Side-chain replacements in a nanobody against a DsrE family protein

The target is a DsrE family protein from a Chloroflexota bacterium: MKDSILFLINSQPASPNAARAFESALTLRADGHPITLFLLQDAVLTGLKGEGSQAGMLMGHIQCKGISVYALGEDLAMRGFTQTNLRDGICIADYAQMVDLFETHTRVIGAL

The starting binder is a nanobody, numbered sequentially along its chain: EVQLVESGGGLVQAGGSLRLSCVASGIILDDSALAWYRQPPGNERDWVATIFLGLIFYADSVKGRFTVSRDNAKNTLYLQMNSLEPEDTATYYCWDNANKIWGQGTLVTVSS

This is the structural model for those sequences.
């Protein structure tokens, strides 16, 4: 049975580390791993409609491949954003929901 | 065998402080997500705080009052609890997410 993998991502959208993390998630998804992304800190900006960075453009691919995407609500709110600013299909979550995801995935990767 | 052993619980008056310890044996607590949970009498186990790769997350009910730290040389996770309230009365457990292991628990009672 393939590991289910939760990625925690905190890099801003323009960071090469953000793009590498998303490419890794796509590669592991293509290998048959169930994948979930959790965006926190500056990474929440990657989920905004019209984000023009490489990581932002990869977000469309991520969603098309059936990867679940969550963004930390506190980090969005702190930056002045709400659900209406996010790409359709991205879920706003709190820390308790993030911890539930830790428990339900066999592996957690920090792309920090 | 892998074990987590909590200590430091006891009886304390409201407004007081306690420091809990969780000592791991049989493993190194390096890259796992480590957490504190608590179970109030007659209630379900609730998440308190998590440390993962230098990031620390707290439940809303304990933010600003509780602090998590780790001493890798002693293979120990700490929970510093300040400004304790009667609602903090619970058995406190540590959790190692990588190995899916609970400690045995340490009882904290906060009197009015």
């Amino acid at each position: 049975m393939k590991d289910s993998i939760l990625f925690l991502i905190n890099s801003q959208p323009a960071s090469p580390n953000a793009a590498r993390a998303f490419e890794s998630a796509l590669t592991l998804r293509a290998d048959g791993h169930p994948i979930t992304l959790f965006l926190l800190q500056d990474a929440v900006l990657t989920g905004l409609k019209g984000e023009g960075s490489q990581a932002g453009m990869l977000m469309g691919h991520i969603q098309c491949k059936g990867i679940s995407v969550y963004a930390l609500g506190e980090d969005l709110a702190m930056r002045g954003f709400t659900q209406t600013n996010l790409r359709d299909g991205i879920c706003i979550a709190d820390y308790a929901q993030m911890v539930d995801l830790f428990e339900t995935h066999t592996r957690v990767i920090g792309a920090l | 065998e892998v074990q987590l052993v909590e200590s430091g619980g006891g009886l304390v008056q409201a407004g007081g402080s306690l420091r809990l310890s969780c000592v791991a044996s049989g493993i190194i607590l390096d890259d796992s997500a480590l957490a504190w949970y608590r179970q109030p009498p007659g209630n379900e186990r609730d998440w308190v705080a998590t440390i993962f790769l230098g990031l620390i997350f707290y439940a809303d009910s304990v933010k600003g009052r509780f602090t998590v730290s780790r001493d890798n040389a002693k293979n120990t996770l700490y929970l510093q609890m300040n400004s304790l309230e009667p609602e903090d009365t619970a058995t406190y457990y540590c959790w190692d997410n990588a190995n899916k292991i609970w400690g045995q628990g340490t009882l904290v009672t906060v009197s009015s």

All structures and binding effects described here come from computation, not from measurement.

1. N97I, applied to the starting design, is predicted to yield a much looser binder. In the parent, N97 of CDR3 rests against target F102 and hydrogen-bonds to its backbone. Isoleucine has no polar group to make that bond, which may explain the loss, although the mutant cannot be placed reliably on the target.

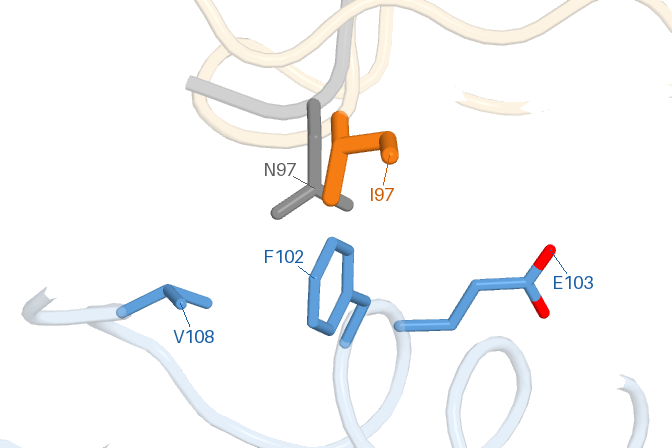
N97I, laid onto the parent's pose near target F102, E103 and V108, with the old side chain gray, the new one orange and target residues blue. Only one of the repeated predictions is pictured each time, with dashes for its possible hydrogen bonds; the description keeps to bonds found in a majority of the models.

2. Against the parent, N97H likely loses on binding by a wide margin. Histidine can donate a hydrogen bond, as asparagine does to the backbone of target F102, but it does so from a bulkier, rigid ring. No dependable binding mode emerges, so polarity alone appears insufficient here.

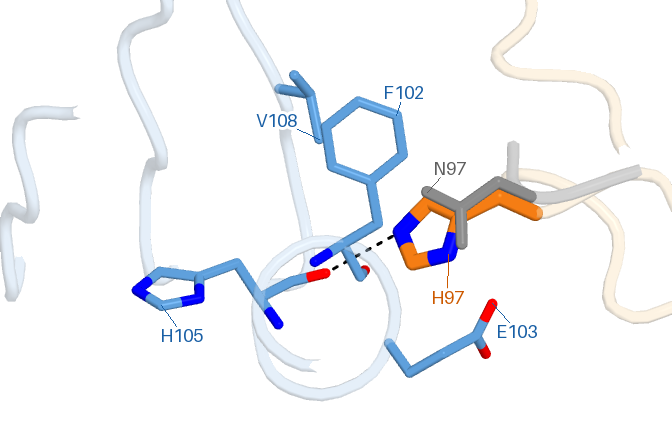
N97H beside target F102, E103, H105 and V108.

3. The predicted effect of F57G on binding is strongly unfavorable. The parent's F57, in CDR2, lies against Y95 and M98 on a target helix. Glycine removes the side chain, and the mutant's position on the target becomes uncertain. Leaving this nonpolar patch uncovered is a plausible cause, as is the added backbone flexibility.

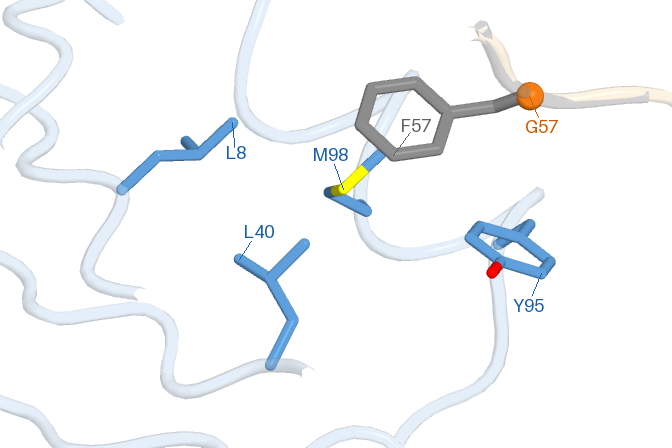
F57G, laid onto the parent's pose, with target L8, L40, Y95 and M98.

4. Modelled engagement of the target wanes sharply with A33G. The methyl group of A33, in CDR1, touches target F102, and without it no reliable complex is obtained. Even so small a group may complete the fit around the aromatic ring, or it may steady a backbone that glycine loosens.

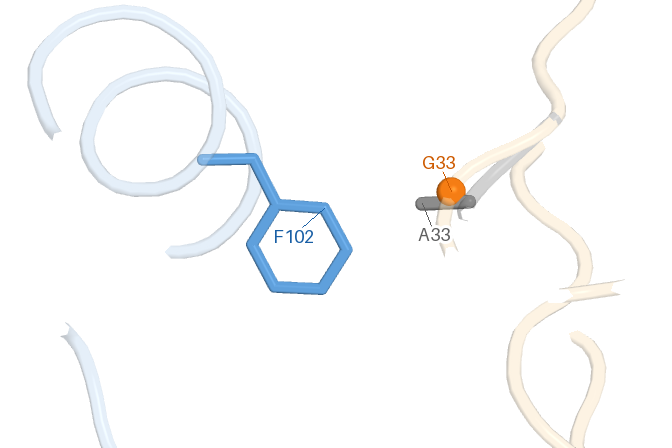
A33G, laid onto the parent's pose, next to target F102.

5. Y58F is expected to leave affinity for the target about intact. Neither the tyrosine nor the phenylalanine at this CDR2 position makes a persistent contact with the target, so the hydroxyl seems dispensable for binding. The parent keeps Y58.

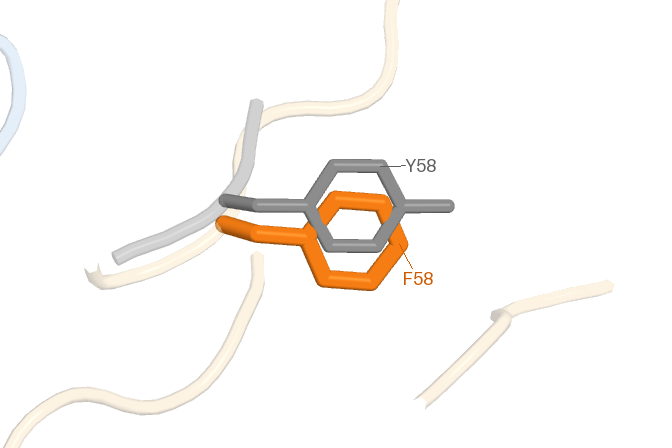
Y58F, with no target residue close enough to be drawn.

6. L53H is predicted to yield a much looser binder. The parent's L53, in CDR2, covers G110 and L112 at the target's C-terminal end. The mutant has no trustworthy placement to inspect, but a flat, polar ring is probably a poor substitute for leucine on this nonpolar surface.

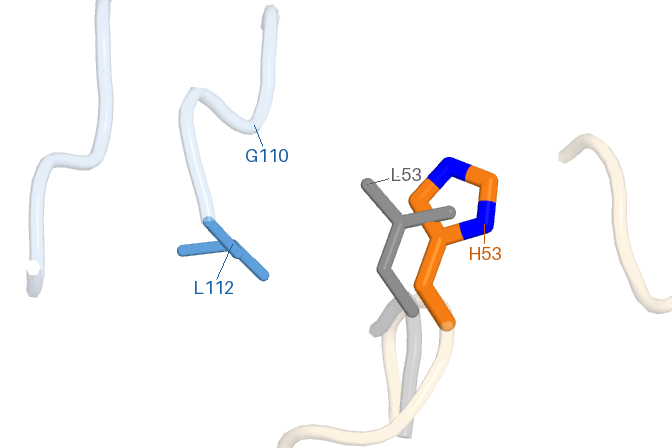
L53H, laid onto the parent's pose, with target G110 and L112.

7. Against the parent, N97Q likely wins on binding. Glutamine retains the amide and adds a methylene. It keeps the contact and backbone hydrogen bond with target F102, while also bonding to the backbone of target H105 and touching target V108. Elsewhere, binder W95 settles against target F102 and E103, and binder W47 leaves target A96. The longer reach seems to let the amide satisfy more of the backbone where the target helix ends. This mutant becomes the parent.

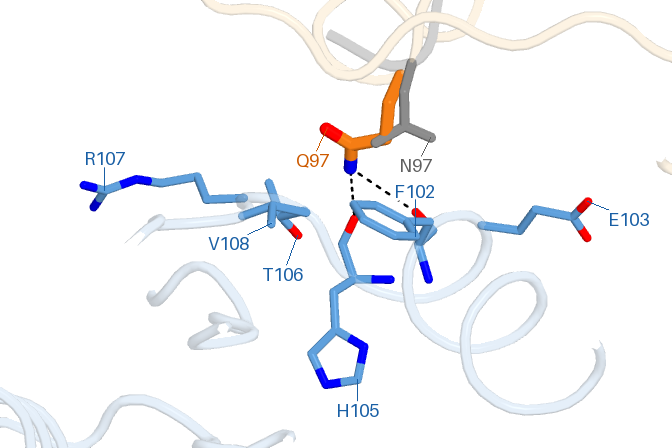
N97Q among target F102, E103, H105, T106, R107 and V108.

8. The computed effect of F52K on binding is strongly unfavorable. In the parent, F52 of CDR2 sits in a hydrophobic site formed by target L8, F102, V108, I109 and G110. Lysine would exchange the broad ring for a flexible chain and bring a charge among these nonpolar residues. That mismatch may be why the mutant finds no well-defined binding mode.

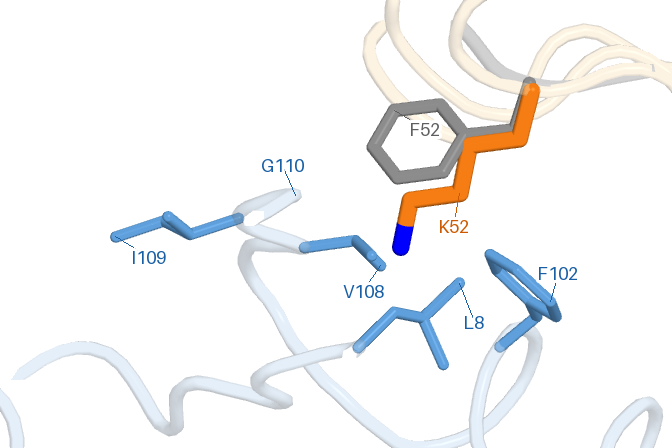
F52K, laid onto the parent's pose, with target L8, F102, V108, I109 and G110.

9. Modelled engagement of the target intensifies with T50M. Threonine at this CDR2 position only grazes target F102, whereas methionine lies against both V99 and F102 of the target helix. Binder K100 also gains a hydrogen bond to the backbone of target T106. The longer, pliable, nonpolar side chain probably fills space that threonine leaves open. The mutant, carrying T50M+N97Q, becomes the parent.

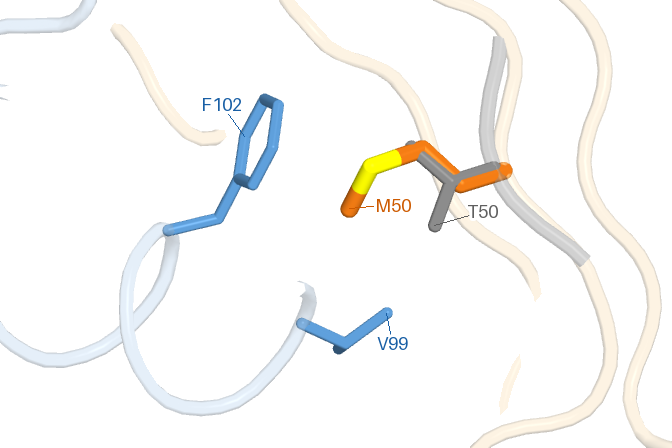
T50M beside target V99 and F102.

10. L53P is expected to lower affinity for the target. Where leucine covers target G110 and L112, proline merely brushes G110 and A111. Binder F52, L55 and W47 lose their contacts with target G110, L112 and Y95, respectively. New contacts of binder A35, M50 and L55, with target F102, M98 and A111 in that order, apparently do not compensate. Proline is nonpolar, but it may be too short and may constrain the loop.

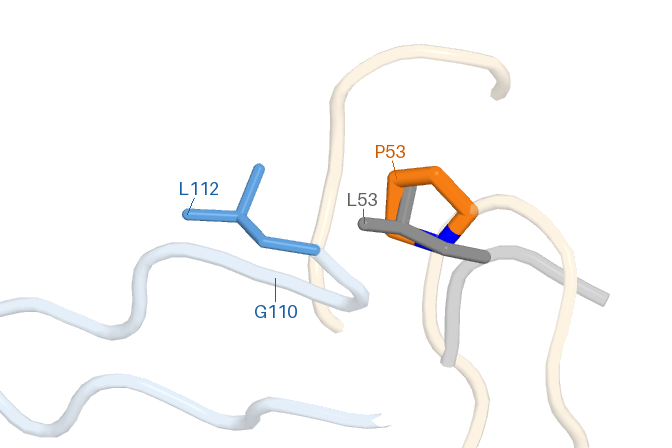
L53P near target G110 and L112.

11. F52S is predicted to yield a much looser binder. Of the hydrophobic site that the phenylalanine occupies, serine only skims target L8 and V108. Binder L53 also parts from target L112, and binder K100 loses its bond to the backbone of target T106. Since serine is uncharged, the result suggests that losing the large nonpolar ring is costly in itself.

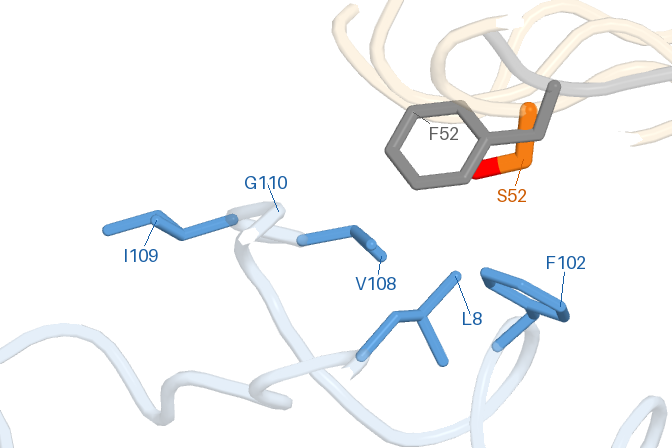
F52S with target L8, F102, V108, I109 and G110.

12. Against the parent, F57M likely ties on binding. Methionine preserves the contacts with target Y95 and M98. It gives up target L40, which F57 touches in the current parent, but binder L55 takes up that contact and binder W47 regains target A96. Read alongside F57G, this suggests a need for hydrophobic bulk that does not have to be aromatic. The parent keeps F57.

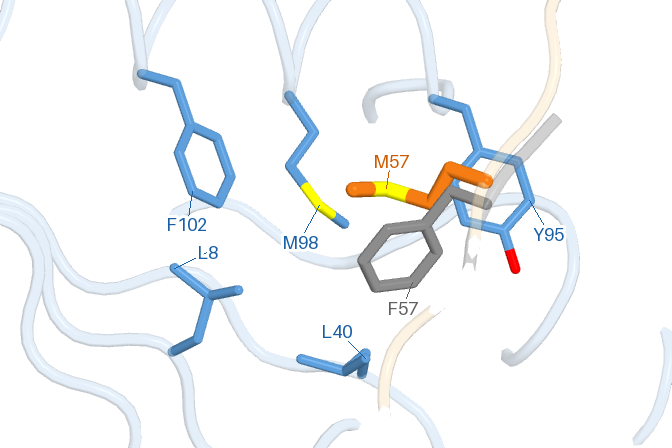
F57M with target L8, L40, Y95, M98 and F102.

13. The predicted effect of L34N on binding is essentially null. This CDR1 position has no lasting contact with the target as either leucine or asparagine. The salt bridge between binder K63 and target E74 disappears without evident cost, which suggests that it contributes little. The replacement is not carried forward.

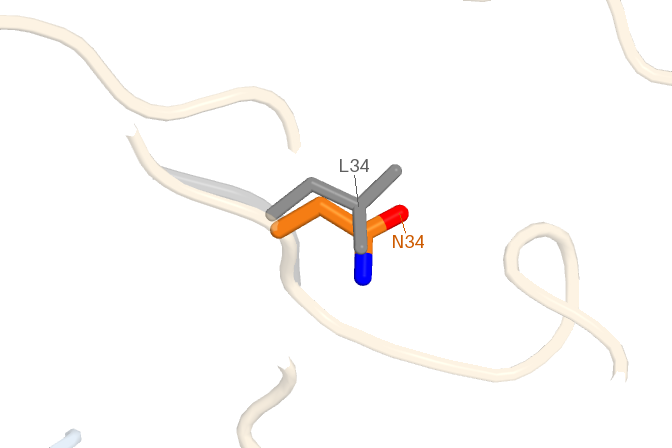
L34N, with no target residue within drawing range.

14. Modelled engagement of the target wanes sharply with Q97Y. Tyrosine leans on target F102 and E103 but loses glutamine's hydrogen bonds to the backbone of F102 and H105, along with its contact with V108. Binder Y37, M50 and W95 also lose close contacts with target E103, V99 and F102, respectively. The large ring seems both to forfeit the polar interactions and to disturb its neighbors.

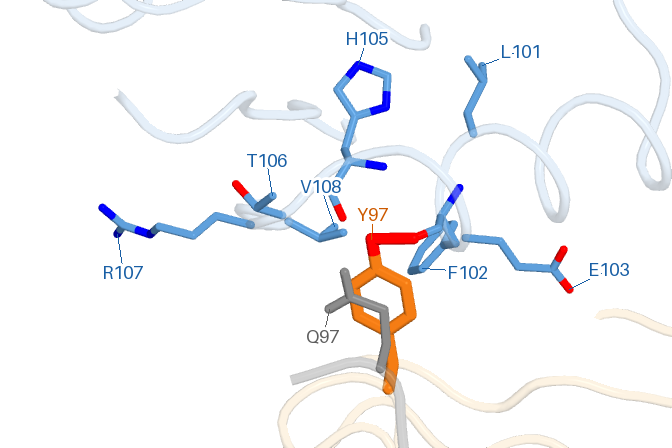
Q97Y among target L101, F102, E103, H105, T106, R107 and V108.

15. F52T is expected to lower affinity for the target greatly. Threonine retains only target L8 from the phenylalanine's site. Binder L53 and L55 both leave target L112, and binder W47 leaves target Y95, while binder L55 and Q97 pick up target A111 and R107, respectively. Like serine, threonine is probably too small and polar to fill the site, and the surrounding contacts shift with it.

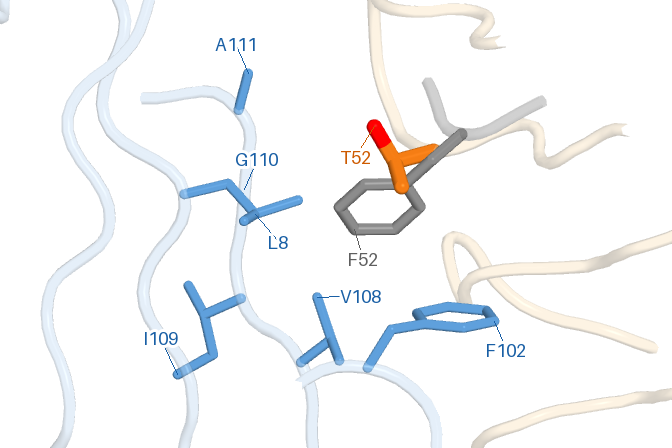
F52T with target L8, F102, V108, I109, G110 and A111.

16. Q97N, which restores the starting residue while keeping M50, is predicted to yield a much looser binder. Asparagine still touches target F102, but here it makes neither of glutamine's backbone hydrogen bonds. Binder W95 loses target F102, and binder K100 moves its backbone bond from target T106 to F102. The shorter amide does bond to F102 in the starting design, so its reach appears marginal and dependent on its surroundings.

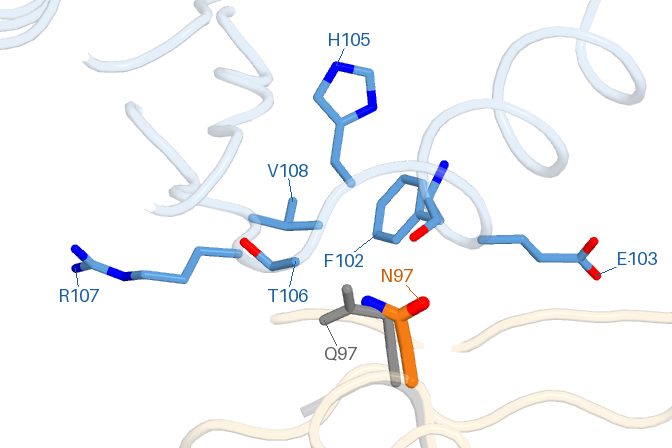
Q97N among target F102, E103, H105, T106, R107 and V108.

17. Against the parent, A33Q likely loses on binding by a wide margin. Glutamine keeps alanine's contact with target F102 and adds a hydrogen bond to the backbone of target V108. However, binder W47 and M50 separate from target Y95 and V99, respectively, and the salt bridge from binder K63 to target E74 breaks. The larger side chain may push the binder off the helix. Together with A33G, this points to a space that suits a methyl group.

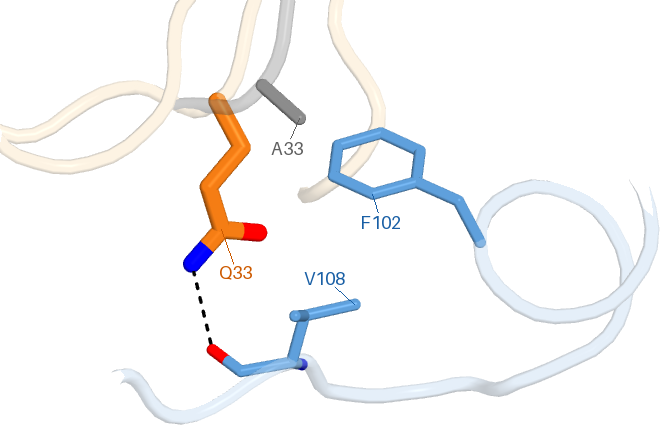
A33Q beside target F102 and V108.

18. The computed effect of F57W on binding is essentially null. Tryptophan covers target Y95 and M98 as phenylalanine does, and exchanges target L40 for L8. The position seems to accept large hydrophobic side chains of different shapes without rewarding the extra size. The parent again keeps F57.

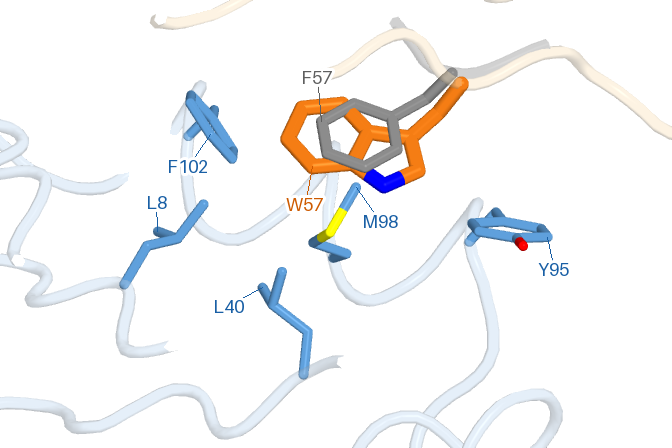
F57W with target L8, L40, Y95, M98 and F102.

19. Modelled engagement of the target wanes sharply with Q97M. Methionine is close to glutamine in length and runs along target F102, T106, R107 and V108, but it cannot reproduce the amide's bonds to the backbone of F102 and H105. Binder K100 also loses its bond to the backbone of target T106. Broader nonpolar contact apparently cannot replace hydrogen bonding here, and the parent stands.

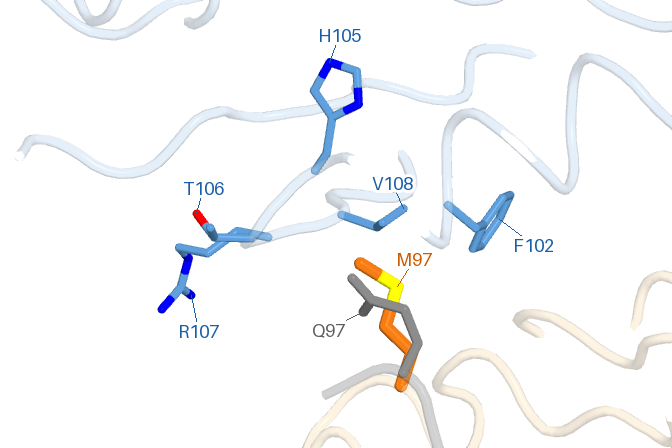
Q97M with target F102, H105, T106, R107 and V108.

The best design overall carries T50M+N97Q, has a confidently modelled interface, and is predicted to bind far better than the starting nanobody: EVQLVESGGGLVQAGGSLRLSCVASGIILDDSALAWYRQPPGNERDWVAMIFLGLIFYADSVKGRFTVSRDNAKNTLYLQMNSLEPEDTATYYCWDQANKIWGQGTLVTVSS

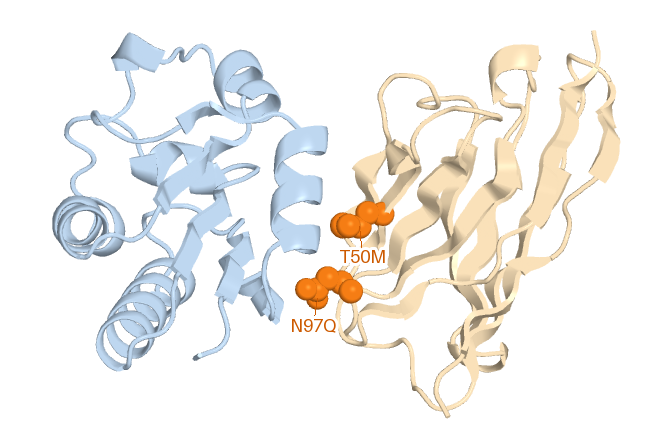
The final complex, with the target pale blue, the binder pale orange and the side chains that differ from the start shown as orange spheres.

The predictions favor a binder that covers the target's hydrophobic surface around F102 and bonds to the backbone just beyond it. Binder position 52 is best served by the large nonpolar ring of phenylalanine, set among target L8, F102 and V108 to G110. Position 50 favors methionine against target V99 and F102, position 33 the small methyl of alanine, and position 53 leucine over target G110 and L112. Position 57 needs hydrophobic bulk over target Y95 and M98, with phenylalanine, methionine and tryptophan serving about equally. At position 97, glutamine alone among the residues tried combines the length and polarity to bond to the backbone of both target F102 and H105.

Binder Y37, W47, L55, W95 and K100 also contact the target, but they are never replaced, so their requirements remain untested. The replacements at binder positions 34 and 58 make little predicted difference, and the K63 salt bridge to target E74 appears dispensable. The predictions disfavor glycine at 33 or 57, glutamine at 33, small polar or charged side chains at 52, histidine or proline at 53, and shorter, ring-bearing or nonpolar substitutes for glutamine at 97. They also caution against valuing a new contact or hydrogen bond when it comes at the expense of the surrounding fit.